# Reading the interface of a minibinder against a DUF4488 protein

We start with a helical minibinder of 70 residues, which lays its fourth helix across the strands of its target, a DUF4488 domain-containing protein from Rheinheimera.

Here is the target: MSLLLSRTNTQIRLCTTLCALLLISSASAENACSSKELQGSWELQSAIYRDQSGKVVAEIKDQQTKSRKLIAGRHFSFITWAPDGKFQVAASGSFSADASGYHEQVDATSLPRLQGKTYHFQCKISGNNWLHQGLEDGTQIEEHWARVSGGAQ

And here is the starting design: MTAEELERLVEETAARKDLTPSEVDDIFFEAIHASPDIPDSELKEILKRALEYFPKNPFLVTFYVALVGA

Along helix 4, the binder's Val61, Tyr64, Val65 and Val68 meet a surface formed by the target's Tyr49, Val57, Ile60, Thr139 and Ile141. Helices 2 and 3 add salt bridges, from Asp26 to target Lys86 and from Asp40 to target Arg113 and Lys117.

Every structure and outcome we will discuss is computed, with no binding measured. Each variant makes one or two swaps in the current lead, the best binder so far.

## Helix 4 and its neighbors

We begin in helix 4, with valine 61 to threonine. According to the prediction, this makes the binder no better or worse at holding the target. Threonine gives up target Ala58 but still rests on target Ile60, so a similarly shaped polar residue seems tolerated. We keep valine.

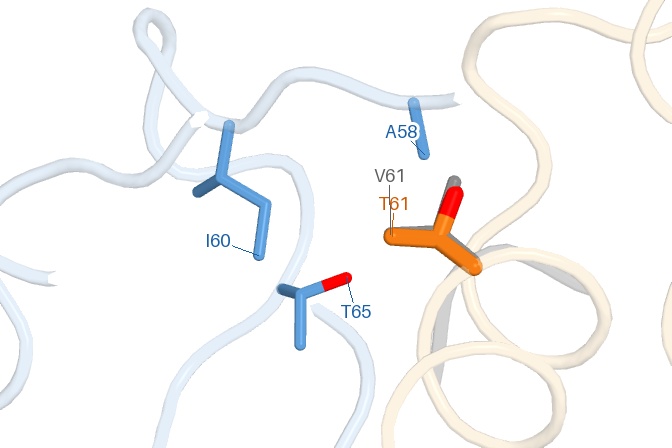
Valine 61 (gray) to threonine (orange), with target Ala58, Ile60 and Thr65 in blue. These views use one predicted model apiece and draw its polar contacts as dashes; the discussion ignores those that don't recur across predictions.

Farther along, leucine 67 to methionine appears to leave modelled binding about the same. Leucine only grazes target Arg113, and flexible methionine adds equally faint contacts with target Leu114 and Tyr119. Leucine stays.

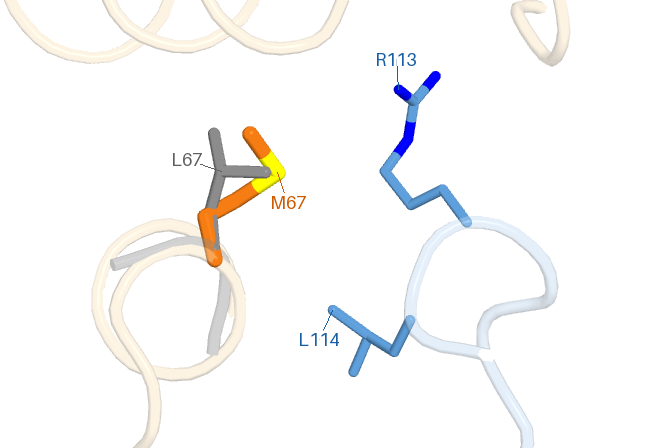
Leucine 67 to methionine, beside target Arg113 and Leu114.

Now take phenylalanine 29 to aspartate in helix 2, with glycine 69 to serine in helix 4. Placed in the current lead, the pair shifts predicted binding strongly for the better. Position 29 loses its packing against target Phe87 and Gln88. But where glycine hardly reached the target, serine settles against its Phe121 and Ile141 and hydrogen-bonds to its Glu143. That is a plausible source of the gain, though we cannot separate the swaps. Both carry forward.

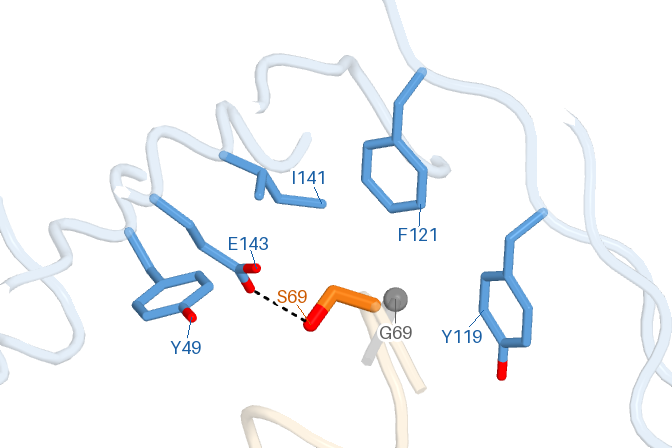
Glycine 69 to serine, with target Phe121, Ile141 and Glu143.

Next come leucine 43 to glutamate in helix 3 and alanine 66 to isoleucine in helix 4. The prediction is a far weaker hold. Glutamate trades packing on target Arg113 for a salt bridge, while isoleucine reaches target Leu114 as well as Val89. Yet the binder's Thr62 loses target Thr80 and Val89, perhaps because added bulk unseats the helix. We keep neither.

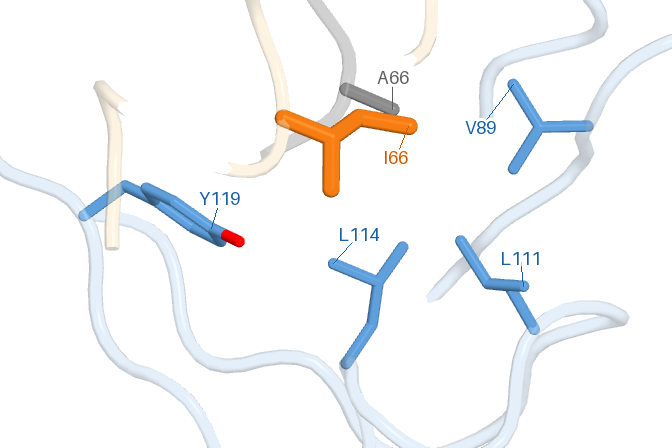
Alanine 66 to isoleucine, among target Val89, Leu111, Leu114 and Tyr119.

What about threonine 62 to serine in helix 4, with alanine 70 to glutamine at the tail? In this model, the binder appears worse at binding. Serine, a methyl group smaller, retains target Gln88 but loses the hydrogen bond to it, along with packing on target Thr80 and Val89. Position 70 moves from target Tyr119 to Phe78. Either change could be responsible, and both are dropped.

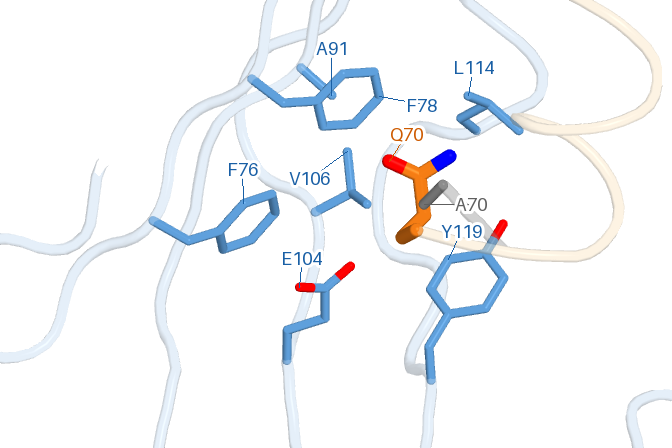
Alanine 70 to glutamine, near target Phe78 and Tyr119.

## Around target Tyr49 and the nearby loop

Valine 65 to lysine, in the middle of helix 4, shifts computed binding favorably. Like valine, lysine lies against target Tyr49, but it also reaches target Leu44 and forms a salt bridge with target Glu143. A long carbon stem with a positive tip seems to suit this mixed surface. This variant becomes the current lead.

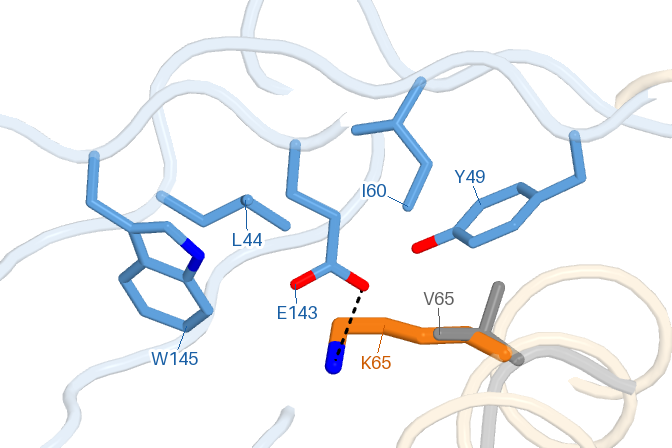
Valine 65 to lysine, with target Leu44, Tyr49 and Glu143.

Lysine 48 to histidine in helix 3, together with phenylalanine 59 to glutamine in helix 4, is predicted to make little difference to the hold. Histidine preserves the packing against target Asp51 and Val57 without the salt bridge to Asp51, and position 59 remains on the fringe. The lead stands.

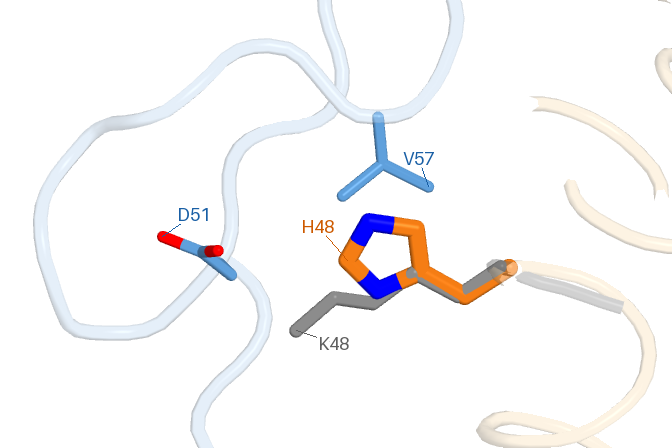
Lysine 48 to histidine, beside target Asp51 and Val57.

Back in helix 4, lysine 65 to isoleucine appears to weaken binding in the model. Isoleucine touches target Tyr49 and Ile60, but loses target Leu44 and cannot pair with target Glu143. As with valine, hydrophobic packing alone seems a poor substitute for the charge. Lysine stays.

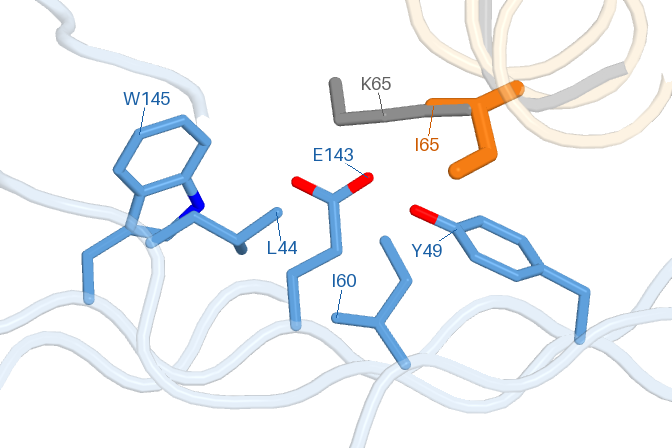
Lysine 65 to isoleucine, with target Tyr49, Ile60 and Glu143.

Glutamate 52 to tryptophan, placed in helix 3 of the current lead, leaves expected binding where it was. A salt bridge with target Lys55 gives way to a glancing contact, suggesting that this charge pair contributes little. We retain glutamate.

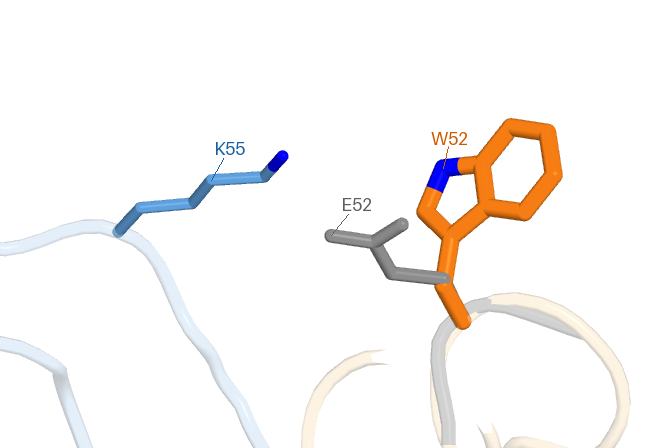
Glutamate 52 to tryptophan, beside target Lys55.

## From target Gln88 across to Glu143

Early in helix 4, phenylalanine 59 to serine makes the binder better at holding the target, according to the prediction. Both residues merely brush target Gln88, and elsewhere packing on target Leu44 and Val89 is lost. The contacts do not explain this gain. Serine joins the current lead.

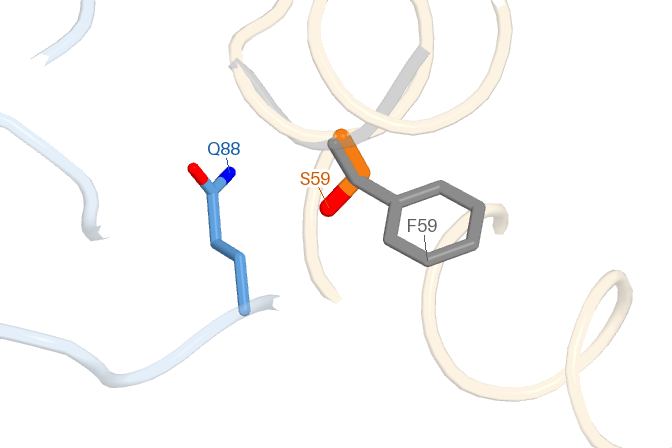
Phenylalanine 59 to serine, near target Gln88.

Now pair histidine 33 to serine in helix 2 with lysine 65 to asparagine in helix 4. Modelled binding comes out far worse. Position 33 loses only a faint touch on target Leu111. Asparagine hydrogen-bonds to target Tyr49 and Glu143, but the salt bridge is gone. That fits the isoleucine result, although the other swap may share the blame. Neither is kept.

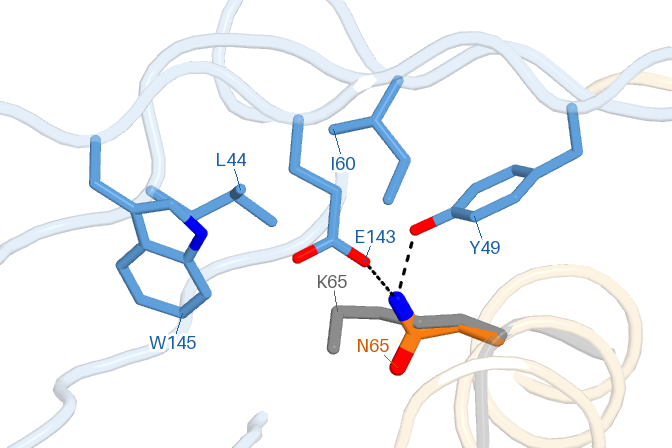
Lysine 65 to asparagine, with target Tyr49 and Glu143.

## The face toward target Ile60 and Thr139

Serine 41 to tyrosine in helix 3, with valine 61 to histidine in helix 4, shifts predicted binding unfavorably. Position 41 skims target Asp137 either way. Histidine contacts target Ala58 in place of Ile60, and the binder's Tyr64 loses its hydrogen bond to target Thr139. The polar ring may fit poorly, but this variant does not isolate it. We discard both.

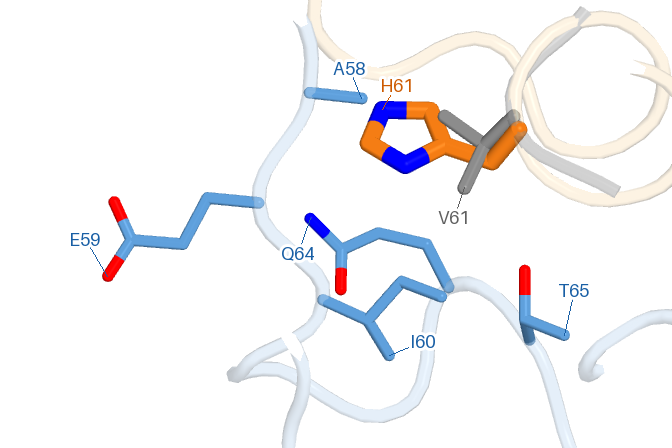
Valine 61 to histidine, near target Ala58 and Ile60.

Consider lysine 56 to arginine, in the loop before helix 4, plus tyrosine 64 to glutamine within that helix. The prediction says the binder holds less well. Arginine turns a slight contact with target Gln64 into a hydrogen bond, but approaches the like charge of target Lys61. Glutamine touches only target Ala58, where tyrosine spanned target Tyr49, Val57 and Thr139. Repulsion and lost ring packing may both matter, and the lead is unchanged.

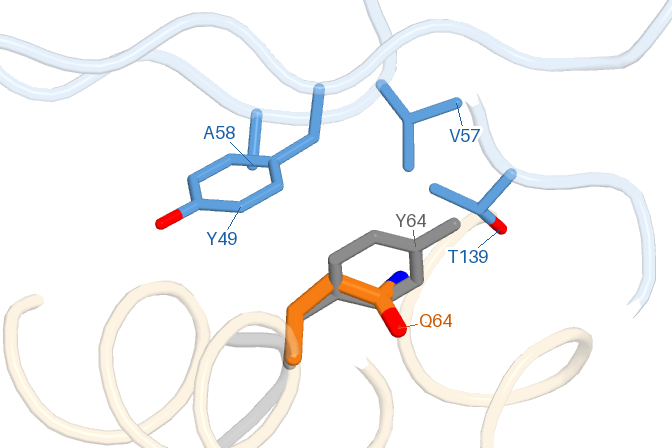
Tyrosine 64 to glutamine, with target Tyr49, Val57, Ala58 and Thr139.

In this model, valine 61 to isoleucine appears to leave binding no better or worse. Both sit against target Ile60, and the extra carbon finds no new partner. Valine remains.

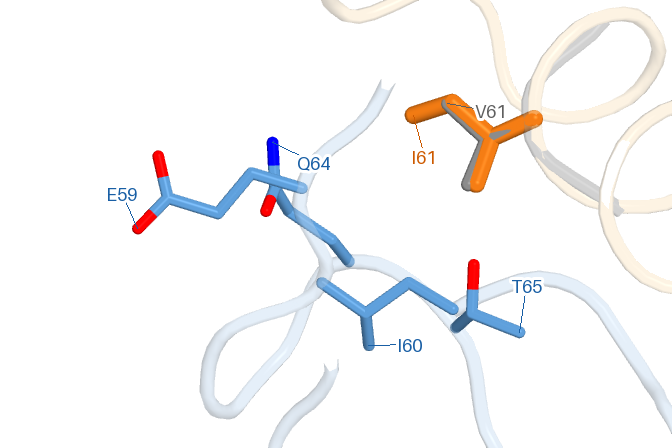
Valine 61 to isoleucine, beside target Ile60.

Valine 68 to glycine, late in helix 4, shifts computed binding sharply for the worse. Valine nestles among target Tyr49, Thr139 and Ile141, whereas glycine makes only marginal contacts. The hydrogen bond from binder Tyr64 to target Thr139 also disappears. Glycine probably leaves a gap and may loosen the helix. We keep valine.

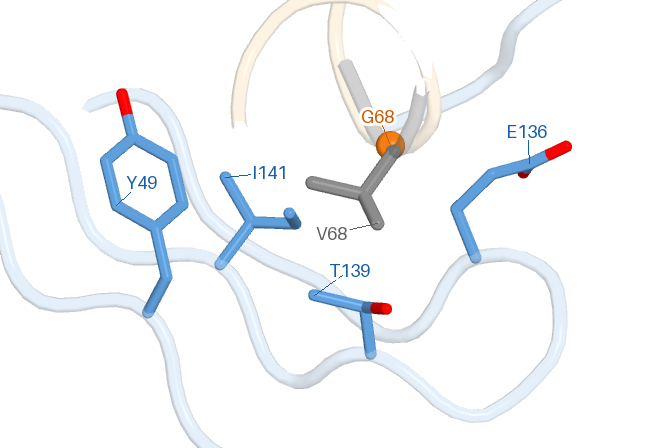
Valine 68 to glycine, among target Tyr49, Thr139 and Ile141.

Leucine 43 to tyrosine in helix 3, with valine 61 to leucine in helix 4, gives about the same predicted hold. Tyrosine takes over the packing against target Arg113, and position 61 adds target Ala58 and Gln64 to Ile60. Lost polar links to target Lys86 and Thr139 may offset that extra packing. Neither swap is adopted.

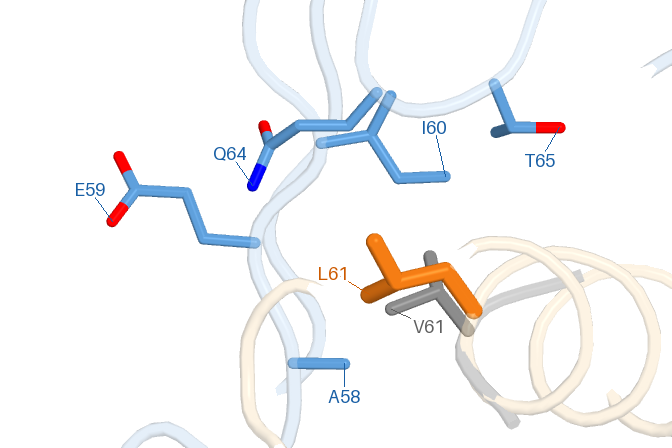
Valine 61 to leucine, with target Ala58, Ile60 and Gln64.

## The whole interface

The best design of the series is this one: MTAEELERLVEETAARKDLTPSEVDDIFDEAIHASPDIPDSELKEILKRALEYFPKNPSLVTFYKALVSA

It differs from the start at Asp29, Ser59, Lys65 and Ser69, and is predicted to bind far better, with a confidently modelled interface.

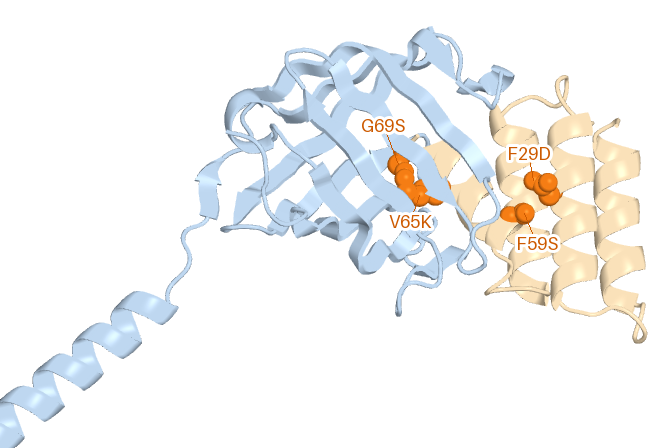
The final complex, with the target pale blue, the binder pale orange and the side chains that differ from the start as orange spheres.

So what does this target want? The predictions favor a binder whose helix 4 combines close packing with polar partners for target Glu143. The clearest cases are a positive lysine at 65 and a hydrophobic valine at 68. Paired swaps point, less certainly, to threonine at 62, an aromatic ring at 64, a small residue at 66 and serine at 69. Position 59 prefers serine to phenylalanine, while 61 accepts several branched side chains that maintain contact with target Ile60.

Around that helix, the favored design meets the target's positive charges with acids: Asp25, Asp26 and, in this final structure, Asp29 pair with target Lys86, and Asp40 with target Arg113 and Lys117.

The predictions argue against removing the charge at 65 or the side chain at 68. More tentatively, they warn against trimming 62 or 64, placing histidine at 61, or combining bulk at 66 with an acid at 43.